Scientist: This site on the DUF1285 domain-containing protein from Falsirhodobacter mixes greasy helix and strand side chains with proline-rich loops and scattered charges. How can an antibody cover the nonpolar surface while satisfying the polar groups around it?

The target is: MPKTDDAQNAVRGLIRTSGPAPVHLWDPPFCGMIDMRIDREGVWHHEGRPITRPALVQLFSNILKREGEGYVLVTPVEKVGITVEDVPFVVIDAHVAGAGIDLITQVGDRVPLTGLRMAGDVPYAPIRGGMEGRIDRKTFYRLVDLAVEEDGRIGLRTDRFIPIGPAAA

The starting Fv is: VH: EVKLVESGGGLVKLGGSLKLSCAASGFDFSKYIMSWVRQTPEKRLELVAAITSKGGGTYYPDTVKGLFTISRDNAKNTLYLQMSRLKSEDTALYYCTRIEVEYSFLLYPQYWGQGTSVTVSS VL: DIVLTQSTSSLSASLGDRVTITCRASQDTFIAVSWYQQRPDGTVKLLIYYFALLASGVPSRFSGSGSGTDYSLTITNLEQEDIATYFCQQMLTLTFWTFGGGTKLEIK

Computed backbone of the complex, before any changes:
Amino acid sequence: MPKTDDAQNAVRGLIRTSGPAPVHLWDPPFCGMIDMRIDREGVWHHEGRPITRPALVQLFSNILKREGEGYVLVTPVEKVGITVEDVPFVVIDAHVAGAGIDLITQVGDRVPLTGLRMAGDVPYAPIRGGMEGRIDRKTFYRLVDLAVEEDGRIGLRTDRFIPIGPAAA
Amino acid sequence: EVKLVESGGGLVKLGGSLKLSCAASGFDFSKYIMSWVRQTPEKRLELVAAITSKGGGTYYPDTVKGLFTISRDNAKNTLYLQMSRLKSEDTALYYCTRIEVEYSFLLYPQYWGQGTSVTVSS
Amino acid sequence: DIVLTQSTSSLSASLGDRVTITCRASQDTFIAVSWYQQRPDGTVKLLIYYFALLASGVPSRFSGSGSGTDYSLTITNLEQEDIATYFCQQMLTLTFWTFGGGTKLEIK
């Protein structure tokens, strides 16, 4: 019998071609909190256990919406609250794409790098819908390797200059 | 083995009433959301009612709201559908289903009975 | 409200054929489309959930695919036992369940 990996790959393909749902167009009633959590490493948990099917995580991430300081999963007819310990995305890879840089998240998003927010030495980037991703250490080092110096600052040159920090003395 | 057996269908006049039953076995009935799905003569499938595991919540689409009442008796492992003021559009094969819940909000009817036929005549 | 349309109501094929049954949603469902088999005796069986996951005991010759508004069920190596009517369903919350109109599959 075929393994579930083939079915998961088919679901993942469908998510990639559909992308995030238009959650901002829906204003359904709030139906309470469910026991679903995104931890600081970007792992989704339900009732204390990791969700081990990546395609289901991708489906849930496609209906994720930030509302105020919290996060909800939204459908046309209801929304439910979930817990996010830090930010919902982790940037696990980056690629030069023409004049820009594309970020890859743990849930399969591919989005252009438009800015960086440094919280101490921890880099965050906008991903979508007002939500951020934490850039993992190896990806950040690779981004730094692409950096250039402009006007005494080190940063990434896309259609704009995205500063990382001051040039070394 | 999950088993769902519907009964109580038959011929009924326009405006009449009928009560369907579904006997459940092979699982802990009191833990599951249950539903009724009907198939019209045109072969369309429609959800007509659902009820939470303890009976505290019910759902009806607008087409039958106020006309059909779903209920359950967990001591008897039995699901019911009380139908009132029946219309020709209510002629259908009525299935009892057990609803699976995944991730606290994804619902789907995994197990189906054989169905019981309701014919509303003028 | 989302309407599911199965544009083909009846389909004939030969044993061993590859058959594709389609289901179009009136708007992007983004979650999952499920597929059900109804045999001539009225027995209903879940085939596919989350648009690609096979239900327990379903042969691997059944597969689901789709994107956006367009979904399909594919049956390869068609067998006599596959004579049935096939329904798609949008799978979400109870208030959002809709079914397609069905596609009857007949073997020549």

Colleague: Every structure and outcome here is a model's prediction, plausible but not verified by measurement. Numbering runs sequentially along each chain. Binder residues are marked heavy or light, and all others are the target's.

Scientist: What happens with heavy Y103L, light Y49F and light L53F?

Colleague: Heavy Y103, in CDR-H3, lies against M36, H46, I51, L56 and F60, while both light residues graze R53. Predicted affinity falls, so the start remains the current lead. No reliable pose emerges, but leucine may cover that broad patch less well.

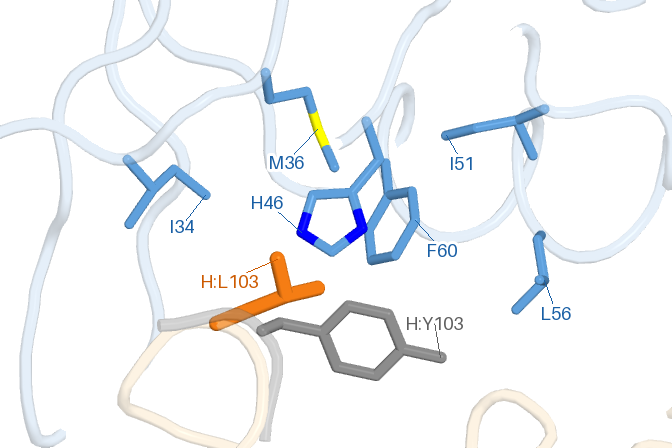
Heavy Y103L near H46, I51 and F60, with the old side chain gray, the new orange and target residues blue. Only one of the repeated predictions is pictured each time, with dashes for its possible hydrogen bonds; the text goes by what most predictions agree on, which may be fewer bonds.

Scientist: And heavy I99V with heavy S104D, both in CDR-H3?

Colleague: Heavy I99 makes no lasting contact; heavy S104 touches I34 and hydrogen-bonds to H46. Predicted affinity holds about level, and neither substitution is kept. Aspartate preserves both contacts, though nearby E47 may repel it.

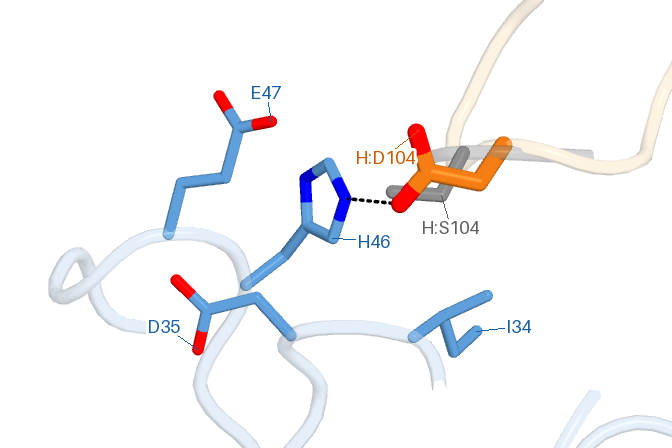
Heavy S104D beside I34, H46 and E47.

Scientist: What about light Y49N, light Y50K and light F96Y?

Colleague: The old rings respectively brush R53, rest on L56 and meet V77. Predicted affinity is essentially unchanged, and the current lead stays. The pose is too uncertain to say why.

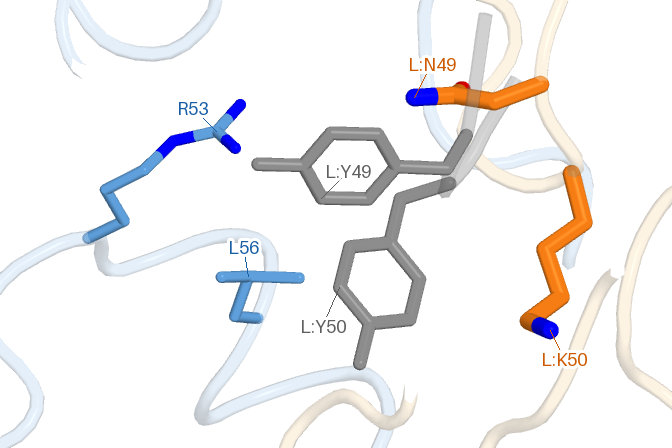
Light Y50K and light Y49N near R53 and L56.

Scientist: How does a design with heavy L107P and light L94R fare?

Colleague: Neither CDR3 leucine touches the target consistently. Predicted affinity rises, making this the current lead. The new residues also lack steady contacts, but the binder shifts: heavy F105 trades F60 for T75 and V80, and heavy L106 reaches L59. The benefit may be indirect, perhaps through proline shaping the loop.

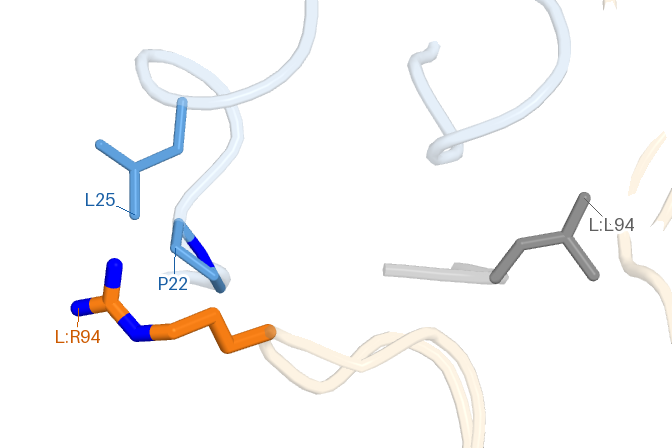
Light L94R near P22 and L25, with the old binder overlaid on the new pose.

Scientist: What do light L53D, light T93G and light F96M do?

Colleague: Light L53, in CDR-L2, now leans on R53; the two CDR-L3 residues have no stable partner. Predicted affinity rises, and all three carry forward. In a shifted pose, aspartate forms a salt bridge with R53, methionine contacts V77, and glycine skims the same area. Light D28 and light L92 gain hydrogen bonds to S18 and T75. Charge pairing plausibly helps, though its share cannot be separated.

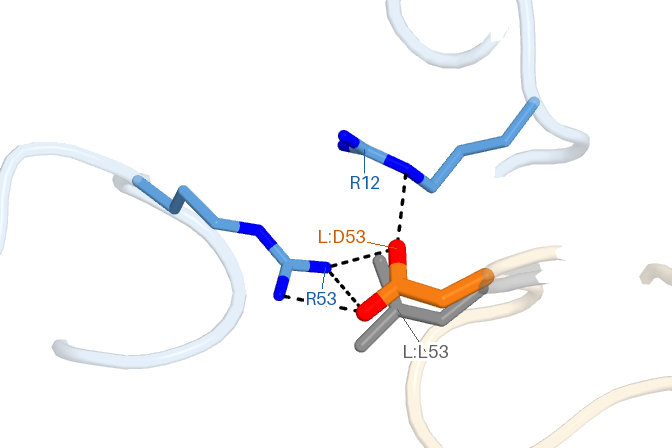
Light L53D near R12 and R53, with the old binder overlaid on the new pose.

Scientist: And heavy G57S with light F30Y?

Colleague: Heavy G57, in CDR-H2, has no regular contact; light F30, in CDR-L1, lies along P20, A21, P22 and W26. With a rise in predicted affinity, this becomes the current lead. Tyrosine keeps those partners, serine adds none, and light Y50 gains L56 while light S67 loses R16. These contacts offer no clear explanation.

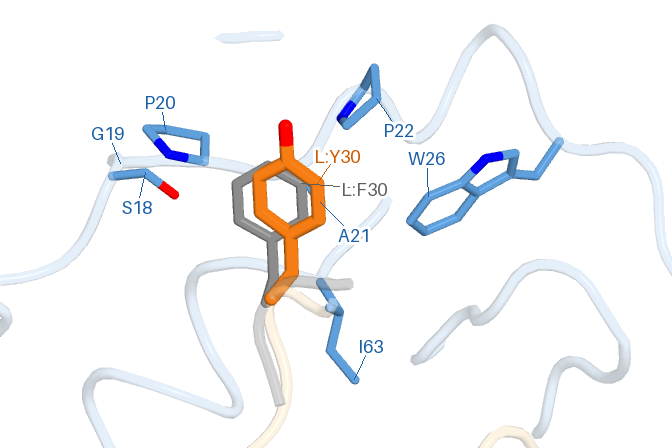
Light F30Y alongside P20, A21, P22 and W26.

Scientist: What follows from heavy G56S and light F51L?

Colleague: Heavy G56 holds nothing steadily, while light F51, in CDR-L2, touches I15 and L59. Predicted affinity rises, and both are kept. Serine stays unengaged, leucine only grazes I15, and heavy L106 takes over L56 from light Y50. Perhaps the smaller side chain lets neighboring loops settle.

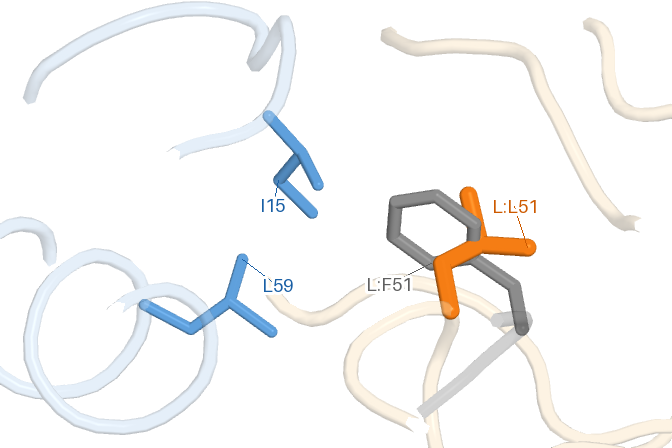
Light F51L beside I15 and L59.

Scientist: How about heavy Y103G with light L51T?

Colleague: Heavy Y103 covers H46, I51, L56 and F60; light L51 brushes I15. Predicted affinity falls sharply, and both are dropped. Glycine offers only a backbone hydrogen bond to H46, and threonine no lasting contact. Losing the ring probably leaves nonpolar surface uncovered.

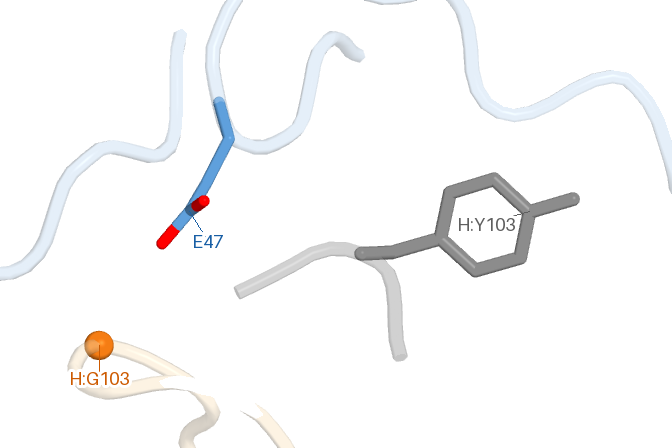
Heavy Y103G near E47, with the old binder overlaid on the new pose.

Scientist: And light D28H, light Y30L and light L92V?

Colleague: Light D28 hydrogen-bonds to S18, and light Y30 spans S18, P20 to P22 and W26. Light L92 touches P76 and V77, its backbone bonding to T75. Predicted affinity falls, leaving the current lead in place. Histidine adds loop contacts and valine keeps its predecessor's, but the pose moves and leucine lies on W26, T75 and P76. A ring may suit the P20 to P22 stretch better.

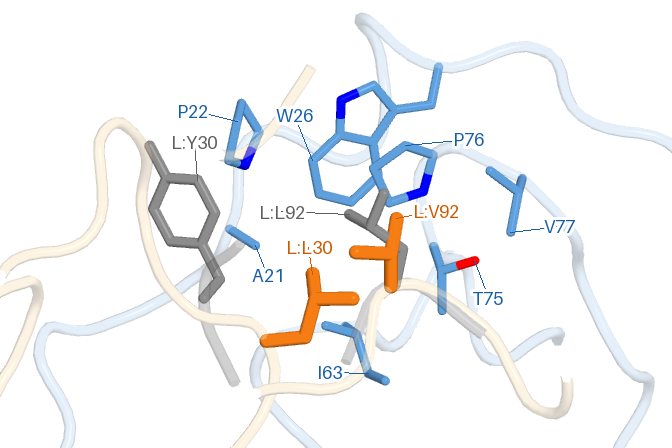
Light Y30L and light L92V among W26, T75, P76 and V77.

Scientist: What of heavy Y103F, heavy F105Y and light L51Y?

Colleague: Heavy Y103 covers its H46 patch, heavy F105 nestles among F60, I63, L73, T75 and V80, and light L51 skims I15. A large fall in predicted affinity rules these out. The binder moves, with heavy F103 losing I51 and F60, and light Y51 meeting A55. Heavy Y105 hydrogen-bonds to the L73 backbone but leaves F60. Removing one hydroxyl and adding another may unseat the loop.

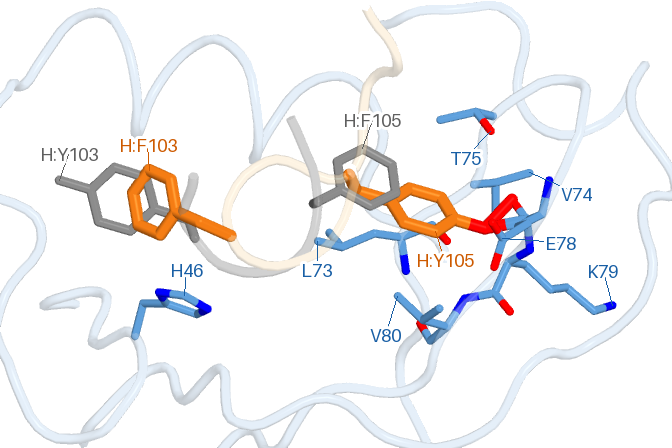
Heavy F105Y and heavy Y103F near H46, L73, T75 and V80.

Scientist: Suppose the design has heavy Y103W and light Y30H?

Colleague: Those tyrosines cover the H46 patch and the P20 loop, respectively. Predicted affinity falls steeply; neither substitution stays. Tryptophan retains its predecessor's partners in a shifted pose, while histidine merely brushes R16, S18, L59 and N62. Lost loop packing is a likely cost, though tryptophan's bulk could contribute.

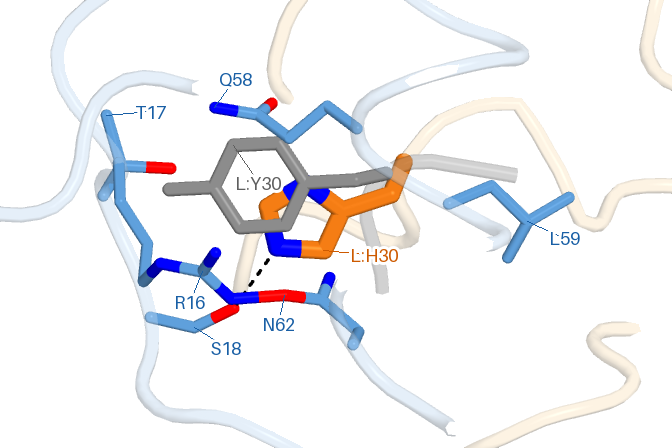
Light Y30H near R16, S18, L59 and N62, with the old binder overlaid on the new pose.

Scientist: And heavy Y103H with light Y49R?

Colleague: Heavy Y103 spans H46, I51, L56 and F60, and light Y49, in the framework, now also meets L56. Predicted affinity falls far below the current lead's. Histidine scarcely reaches H46, and arginine finds no steady partner. Both are probably too polar for this surface.

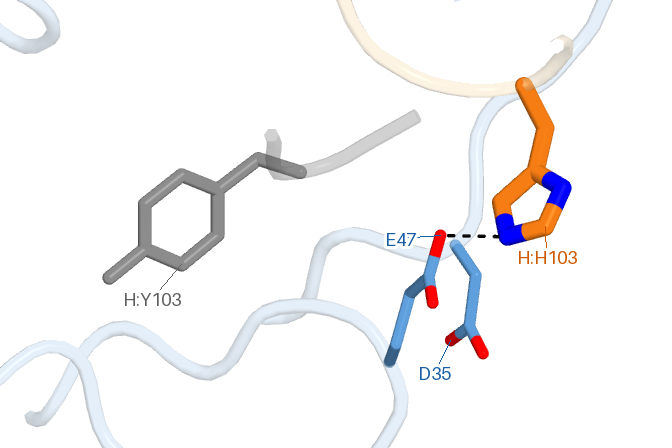
Heavy Y103H near D35 and E47, with the old binder overlaid on the new pose.

Scientist: What happens with heavy S104D and heavy F105P?

Colleague: The serine engages I34 and H46, and the phenylalanine sits in the patch around L73. Predicted affinity falls heavily, so the current lead stands. The pose changes: aspartate lies against R53, proline grazes H46 and L56, and heavy Y103 loses H46, I51 and L56. Since aspartate is tolerated in an earlier design, proline is the likelier cause.

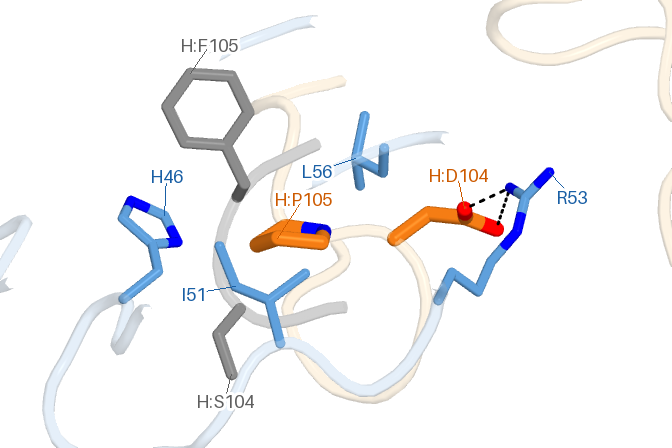
Heavy F105P and heavy S104D near H46, R53 and L56, with the old binder overlaid on the new pose.

Scientist: How about heavy F105Q with light Y30P?

Colleague: The old rings occupy the L73 patch and the P20 loop. The fall in predicted affinity is large, and neither is retained. Without a dependable pose, lost aromatic packing is only a guess.

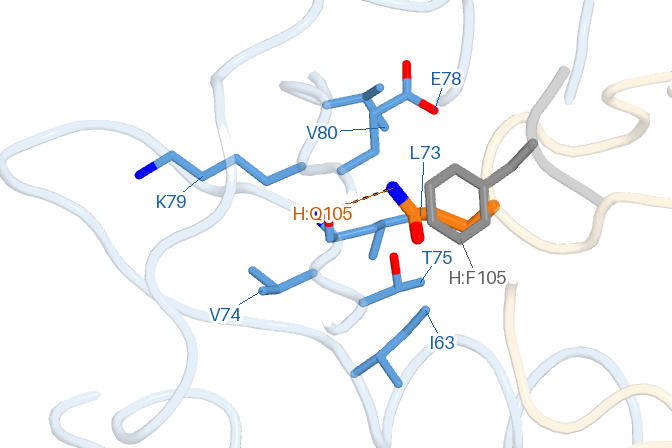
Heavy F105Q among I63, L73, T75 and V80.

Scientist: And heavy F105M, light Y30R and light Y50W?

Colleague: The same rings change, along with light Y50, which just reaches L59. Predicted affinity falls markedly, and the current lead remains. Methionine keeps only F60 and L73, and tryptophan makes no stable contact. Arginine hydrogen-bonds to the G19 and P20 backbone but leaves P22 and W26. The new bonds apparently cannot repay the lost packing.

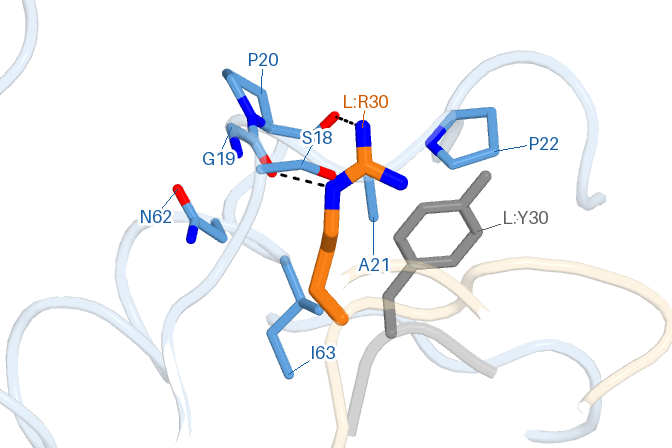
Light Y30R beside G19, P20, A21 and N62.

Scientist: Which design is best overall?

Colleague: The one combining heavy G56S, G57S and L107P with light F30Y, F51L, L53D, T93G, L94R and F96M. Its predicted affinity is far above the start's, and its interface is confidently modelled.

Its sequence is: VH: EVKLVESGGGLVKLGGSLKLSCAASGFDFSKYIMSWVRQTPEKRLELVAAITSKGSSTYYPDTVKGLFTISRDNAKNTLYLQMSRLKSEDTALYYCTRIEVEYSFLPYPQYWGQGTSVTVSS VL: DIVLTQSTSSLSASLGDRVTITCRASQDTYIAVSWYQQRPDGTVKLLIYYLADLASGVPSRFSGSGSGTDYSLTITNLEQEDIATYFCQQMLGRTMWTFGGGTKLEIK

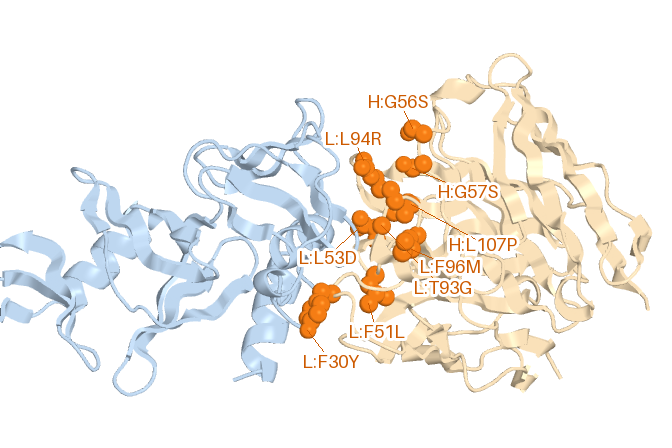
The final complex, with the target pale blue, the binder pale orange and side chains that differ from the start as orange spheres.

Scientist: So what does this target want from a binder?

Colleague: The predictions favor aromatic anchors: tyrosine at heavy 103 over H46, I51, L56 and F60, phenylalanine at heavy 105 in the L73 patch, and tyrosine or phenylalanine at light 30 along the P20 loop. Nonpolar heavy L106, light L92 and light M96 extend that cover. Around it, they favor matched polar groups, with heavy S104 hydrogen-bonding to H46, light D28 to S18, and salt bridges from light D53 to R53 and light R94 to E78.

They disfavor small, aliphatic or strongly polar replacements for the anchors, and even designs with other rings at heavy 103 or 105 lose predicted affinity. Because the substitutions come in groups, each position's preference remains an inference, but the pattern argues against trading ring packing for extra hydrogen bonds.